Side-chain replacements in a nanobody directed at PaaZ

The target was the bifunctional protein PaaZ from Rosistilla, possibly a single domain of it: MNETLYLEDLHKGDHWVSPSRTITRDQVIGFADLTGDHDPLHVDEDFARKSAFRKPIAHGLLGLSIMAGLSSNHPQVHTIAFTDLEDWQFKHPIFFGDTVHVETEIIAIQPHGRRAGKVTWFRQLINQSGLVVQQGSLVTIVAAKTATKVRRKATEAHESV

The starting binder was a nanobody (VHH) of 112 residues: EVQLVESGGGLVQAGGSLRLSCVASGIDIKDLTMAWYRQPPGNERDWVATIIGEETDYADSVKGRFTVSRDNAKNTLYLQMNSLEPEDTATYYCWDYLKDIWGQGTLVTVSS

Backbone model:
Amino acid sequence: MNETLYLEDLHKGDHWVSPSRTITRDQVIGFADLTGDHDPLHVDEDFARKSAFRKPIAHGLLGLSIMAGLSSNHPQVHTIAFTDLEDWQFKHPIFFGDTVHVETEIIAIQPHGRRAGKVTWFRQLINQSGLVVQQGSLVTIVAAKTATKVRRKATEAHESV
Amino acid sequence: EVQLVESGGGLVQAGGSLRLSCVASGIDIKDLTMAWYRQPPGNERDWVATIIGEETDYADSVKGRFTVSRDNAKNTLYLQMNSLEPEDTATYYCWDYLKDIWGQGTLVTVSS
Repeated sequence: MNETLYLEDLHKGDHWVSPSRTITRDQVIGFADLTGDHDPLHVDEDFARKSAFRKPIAHGLLGLSIMAGLSSNHPQVHTIAFTDLEDWQFKHPIFFGDTVHVETEIIAIQPHGRRAGKVTWFRQLINQSGLVVQQGSLVTIVAAKTATKVRRKATEAHESV
Repeated sequence: EVQLVESGGGLVQAGGSLRLSCVASGIDIKDLTMAWYRQPPGNERDWVATIIGEETDYADSVKGRFTVSRDNAKNTLYLQMNSLEPEDTATYYCWDYLKDIWGQGTLVTVSS
């Protein structure tokens, strides 16, 4: 079942596991160039060797960005908007060569008008050792399958299913 | 409020042992990334050991002599220091990665 899910297909407690992705030096350097964050802890091996980590670490926000990417199709959802990031924690460093994946659980679903719902997704970014390196909640507005006609004549209404 | 409080320092003869404690409040240390640092008199603060989850790493100068561990029930990080040398004389600090918080330090003096 590779269909994109609507609100009605989602239930509190539903769970998904993303594919894995390896975090590489080139990705970290590319993120530094893209964002302008060239803090030596991320890009300078000699500087990082003197730190508590002994080697460069990925940007926390790169980890969050990879989480969003890995989870975007697990599940694939008719998302109208990403509205909130709540209580996101950067619990542990991510090193070059670490392999991460995302585990997702729906922890709340609330009405949002007649044609959508507000879904709260609890997500954990987990490394190759099973350590949760980042976690928190994302809030999205998800489309309902059934569209309610608004400001149209009833005889011209097209019922969506 | 998050606080880290080190204790267990004191005067010890070379070859002796001490165990330092870092008691955390306002934060649960389970699985956190934490570290020990030390500042020798008149010198810069040096990294000693890091714990990430259950994995540990140590500065070459203390490897094999020092062991970091944690007791989740007591919310306490430990540094067991064995075979102490006069060069280990320093104020020892614990550090929490998530909140970037340091303790006030505990002084260790190793006499020859």

The site lay in the target's loops, around A52 to R54 and Q89 to F95. From the binder, D31 and T33 in CDR1 hydrogen-bonded to target H92, while T50 in CDR2 bonded to the backbone of target A52. Binder Y37, W47, I52, D57 and Y97 made packing contacts across the site. Numbering is sequential along each chain and follows no antibody scheme.

All structures and binding changes described here were predicted by computer, and none was measured. Each design was made from the current lead and compared with it.

(1) I52→Y placed an aromatic ring in the binder's CDR2, where an isoleucine had rested against target F95. The predicted effect was negative. The variant could not be placed reliably on the target, so its contacts offered no explanation, although tyrosine may have been too bulky.

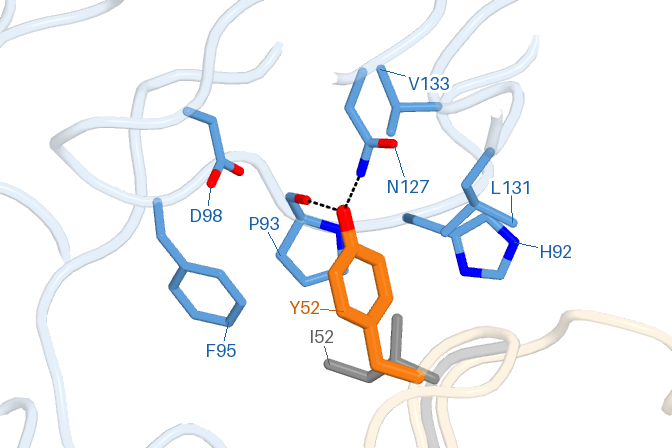
I52→Y near target H92, P93 and F95, with the old side chain in gray, the new one in orange and target residues in blue. Dashes in these pictures mark polar contacts in a single prediction; a bond that most other predictions lack is treated as absent in the text.

(2) L32→Y changed a CDR1 leucine that only grazed target K91 and H92. Here the predicted effect was positive, and the design became the current lead. The tyrosine hydrogen-bonded to target Q89 and lay against K91, while binder T33 gained a main-chain hydrogen bond with K91. A ring tipped with a hydroxyl probably suited this spot because it could both cover the lysine's hydrocarbon stem and reach a polar partner.

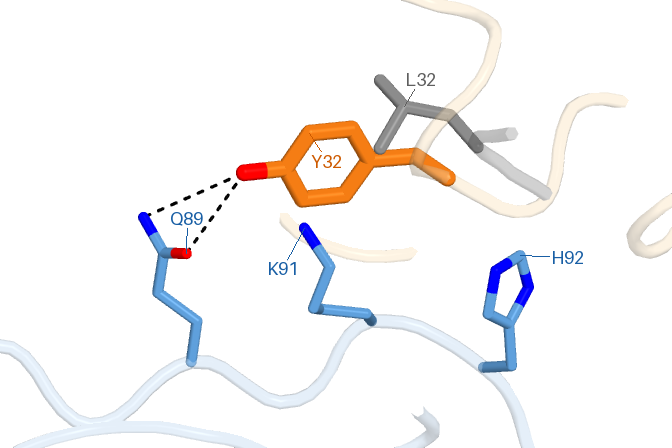
L32→Y with target Q89, K91 and H92.

(3) In CDR3, L98→F replaced a leucine that contacted target Q89 and F90. The predicted effect was strongly positive, and F98 was carried forward alongside Y32. The ring met target F53, F90, K91, H92 and P93. Bridging the two target segments with one broad, nonpolar face apparently outweighed the loss of contacts from binder Y37 to target A52 and from binder W95 to target F53.

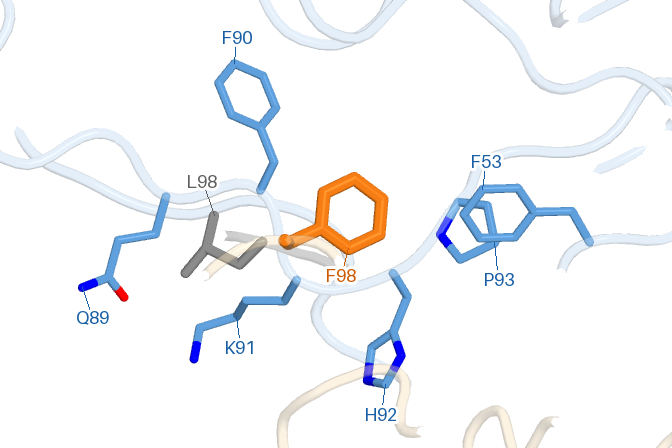
L98→F among target F53, Q89 and F90 to P93.

(4) I52→F altered the CDR2 isoleucine, which by now lay against target H92, P93 and F95. A large negative effect was predicted. The phenylalanine kept those partners and added target L131, so the contacts alone did not explain the result. Together with the tyrosine variant, it suggested that an aromatic ring fitted this position poorly.

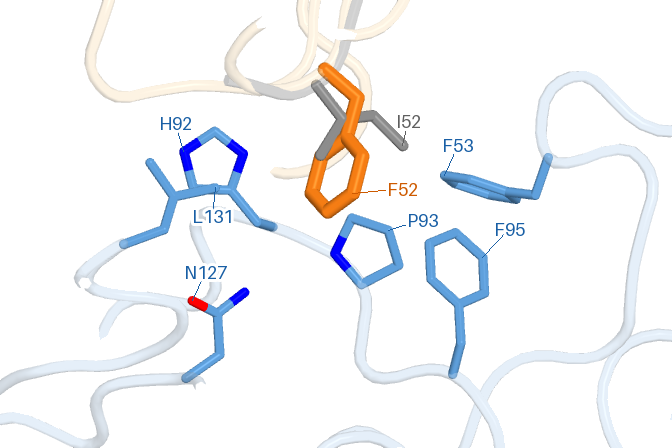
I52→F beside target H92, P93, F95 and L131.

(5) D31→H involved a CDR1 aspartate that bonded to target H92 through its backbone. The predicted effect was neutral, and the lead kept D31. Histidine preserved that bond, and binder T33 added one to the backbone of target K91. Since position 31 made its contact through the main chain, its side chain probably mattered little.

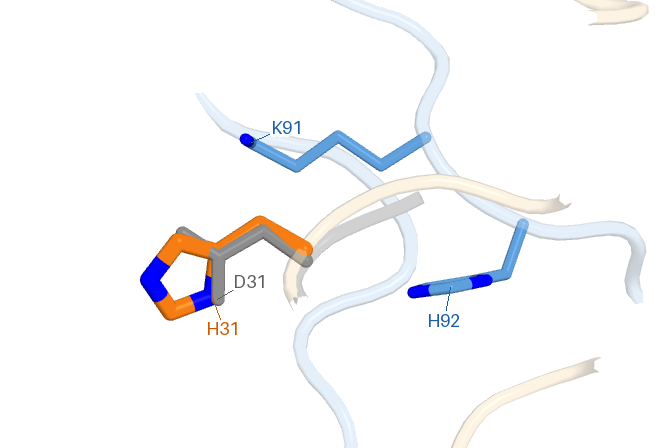
D31→H with target K91 and H92.

(6) Y32→G removed the CDR1 side chain that hydrogen-bonded to target Q89 and K91 and lay along the latter. The effect on predicted binding was negative. Glycine merely brushed target H92, binder T33 lost its main-chain bond with K91, and binder I52 lost touch with H92 and P93. New packing by binder T33 and Y97 evidently did not compensate, which suggested that the tyrosine also steadied its neighbours.

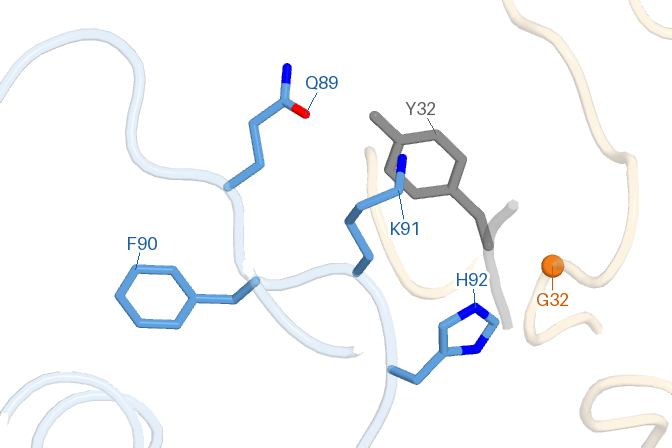
Y32→G near target Q89, F90, K91 and H92.

(7) T33→L replaced a CDR1 threonine whose backbone bonded to target K91 and H92, and whose side chain also bonded to H92. The predicted effect was strongly negative, and no dependable binding arrangement emerged. Leucine is larger and has no hydroxyl, so either crowding or the missing hydrogen bond could have been responsible.

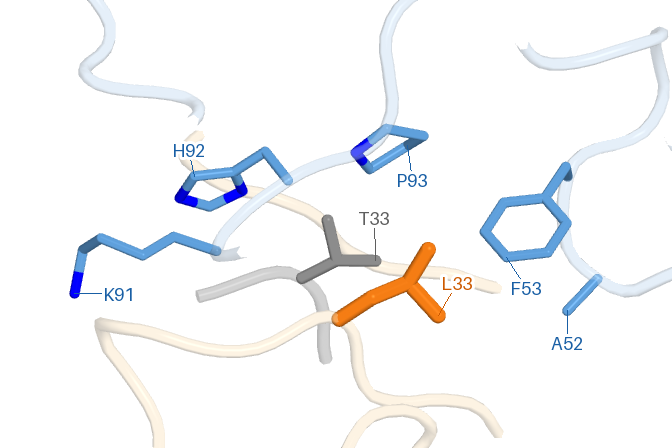
T33→L near target F53, K91, H92 and P93.

(8) G53→F added a side chain to a CDR2 glycine in marginal contact with target H92 and L131. This had a large negative predicted effect. The new ring settled against target L131, but binder F98 lost its contacts with target K91, H92 and P93. Although binder T33, Y37 and W95 gained packing, the bulk seemed to have shifted the nanobody away from a more valuable fit.

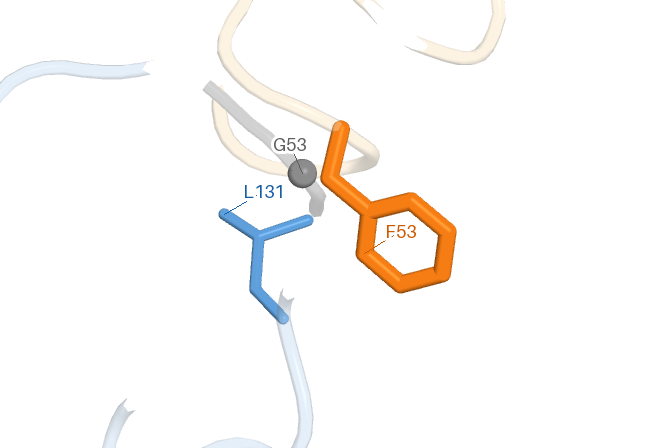
Binder G53→F beside target L131.

(9) T33→I returned to the threonine hydrogen-bonded to target K91 and H92. The predicted effect was again strongly negative, with the variant's position on the target left uncertain. Isoleucine shares threonine's branching next to the backbone, so that feature alone was insufficient. Both replacements were consistent with a need for a small side chain bearing a hydroxyl.

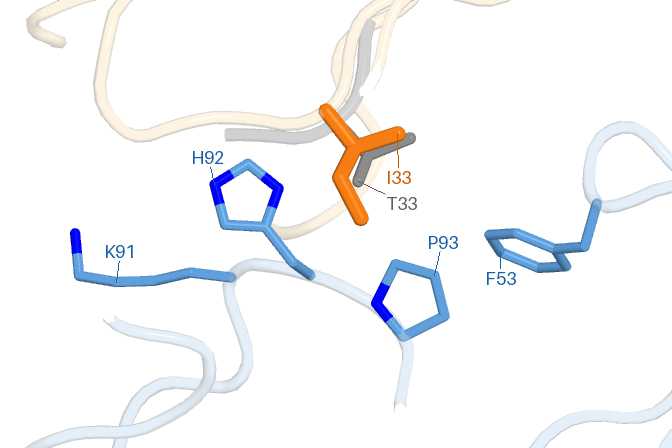
T33→I, laid onto the earlier design's pose, with target F53, K91, H92 and P93.

(10) Y97→V shortened a CDR3 residue whose packing in the current lead was confined to target F53. The predicted effect was strongly positive, and the design took over as lead, carrying Y32, V97 and F98. Valine retained the F53 contact, while binder D57 lost its contact with target R54. These changes did not account for the gain, though a smaller residue may have relieved crowding beside binder F98.

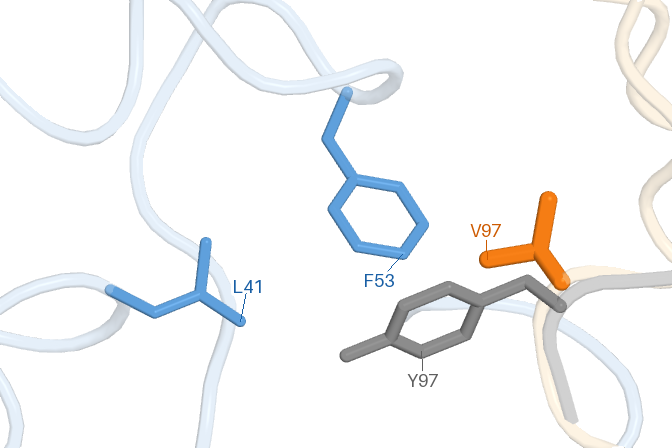
Y97→V with target L41 and F53.

(11) F98→L restored the original leucine in place of the ring that touched target F53 and F90 to P93. A negative effect was predicted. Leucine kept the other partners but no longer reached target P93, and new contacts from binder W95 and V97 to target A52 did not make up the difference. The flat ring probably covered this surface more completely.

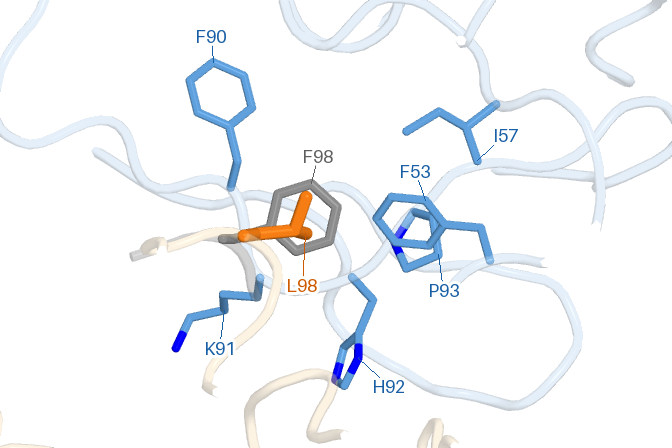
F98→L among target F53, I57 and F90 to P93.

(12) F98→Y added a hydroxyl to the same ring, which spanned target F53 and F90 to P93. The predicted effect was negligible, and F98 stayed in the lead. Tyrosine contacted the same residues and formed no new hydrogen bond. The aromatic face therefore appeared to be what counted, with the hydroxyl simply tolerated.

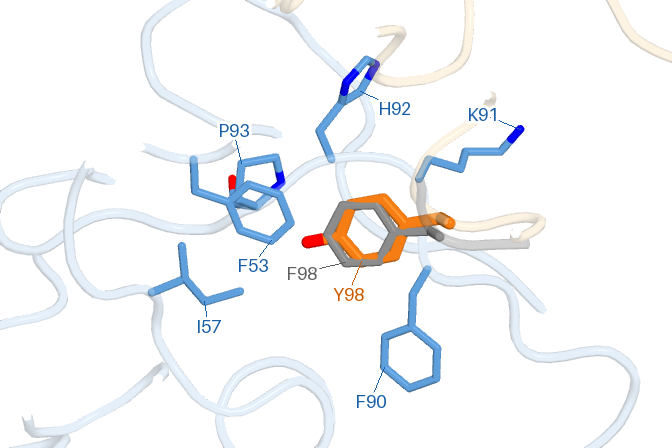
F98→Y among target F53, I57 and F90 to P93.

(13) T50→Y enlarged the CDR2 threonine that hydrogen-bonded to the backbone of target A52. Its predicted effect was negative. The tyrosine gave up that bond and leaned on target R54. Binder W47 lost contact with A52, while binder Y37 and W95 gained it, Y37 with a hydrogen bond. The short threonine was probably better sized for reaching the target backbone without disturbing the framework's fit.

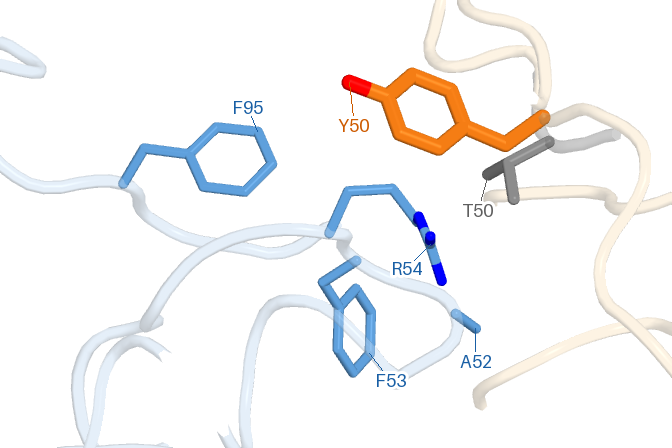
T50→Y with target A52, F53, R54 and F95.

(14) Y32→E put an acid in place of the tyrosine that engaged target Q89 and K91. The predicted effect proved negative. Glutamate formed a salt bridge with K91, but the Q89 bond and the ring's packing disappeared, and binder K99 came close to the like-charged K91. Binder T33 gained a bond to the K91 backbone but lost its backbone bond to H92. An exposed ion pair, which must compete with water, was probably a poor substitute for the tyrosine.

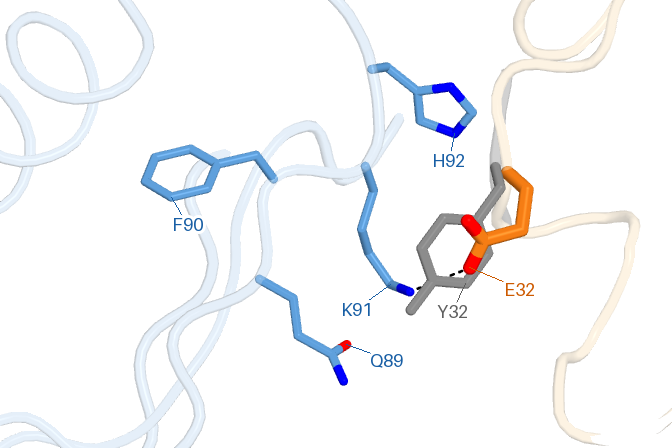
Y32→E near target Q89, F90, K91 and H92.

(15) I52→L exchanged the isoleucine lying against target H92, P93 and F95 for its isomer. The effect was predicted to be negative. Leucine retained P93 and F95 but lost H92. Because size and polarity were essentially unchanged, isoleucine's particular shape was the likely advantage, in keeping with the results for both aromatic replacements.

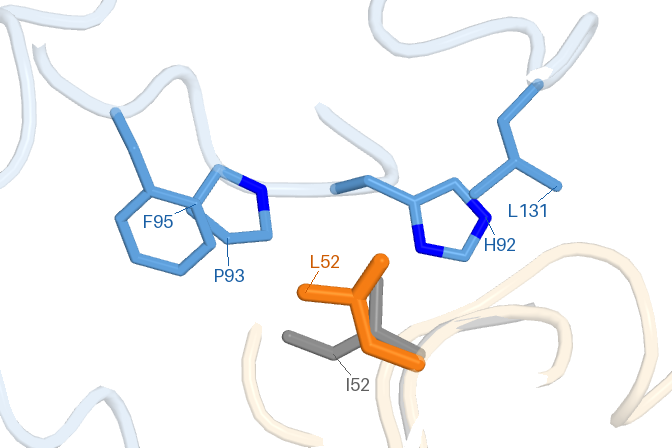
I52→L beside target H92, P93, F95 and L131.

(16) K99→T changed a CDR3 lysine that made only glancing contact with target Q89. The predicted effect was negative, and the lead was unchanged. Threonine had no persistent contact with the target. So faint an interaction hardly explained the decline, and an influence on the shape of CDR3 remained possible.

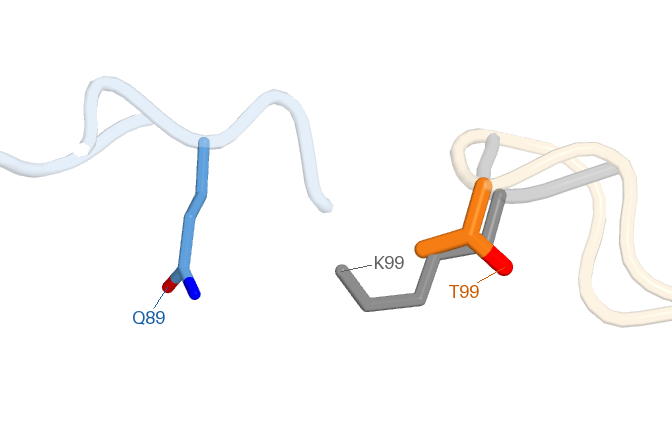
K99→T near target Q89.

The best design overall was design 10, which combined L32→Y/Y97→V/L98→F. It had a confidently modelled interface, and its predicted binding was far better than that of the starting nanobody.

Its sequence was: EVQLVESGGGLVQAGGSLRLSCVASGIDIKDYTMAWYRQPPGNERDWVATIIGEETDYADSVKGRFTVSRDNAKNTLYLQMNSLEPEDTATYYCWDVFKDIWGQGTLVTVSS

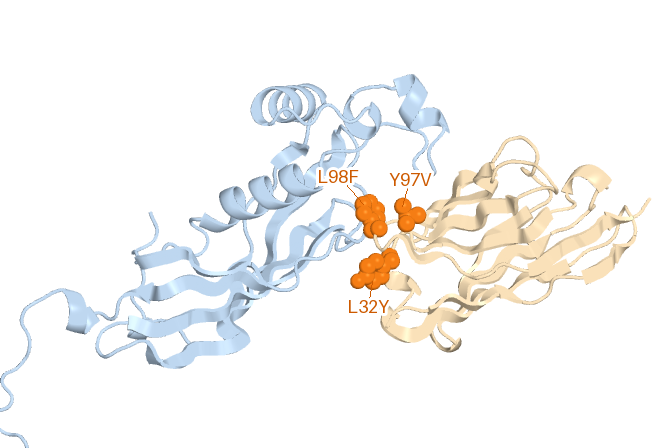
The final complex, with the target in pale blue, the binder in pale orange and the side chains that differ from the start as orange spheres.

The predictions favored a binder that hydrogen-bonded along target Q89 to H92 and covered the nonpolar surface around target F53 and P93. On the binder, this meant tyrosine at 32, threonine at 33 and an aromatic ring, either phenylalanine or tyrosine, at 98, with a compact valine beside it at 97. Binder I52 supplied the preferred shape against target H92, P93 and F95, while binder T50 and W47 held the A52 side of the site. Position 31 contributed through its backbone and accepted aspartate or histidine.

The predictions disfavored aromatic bulk at binder positions 50, 52 and 53, larger nonpolar residues at 33, glycine or glutamate at 32, leucine at 52 or 98, and threonine in place of K99. An added contact or salt bridge was not enough in itself, and the modelled interface favored side chains that fitted while leaving the CDR1 hydrogen bonds and the packing of residue 98 intact.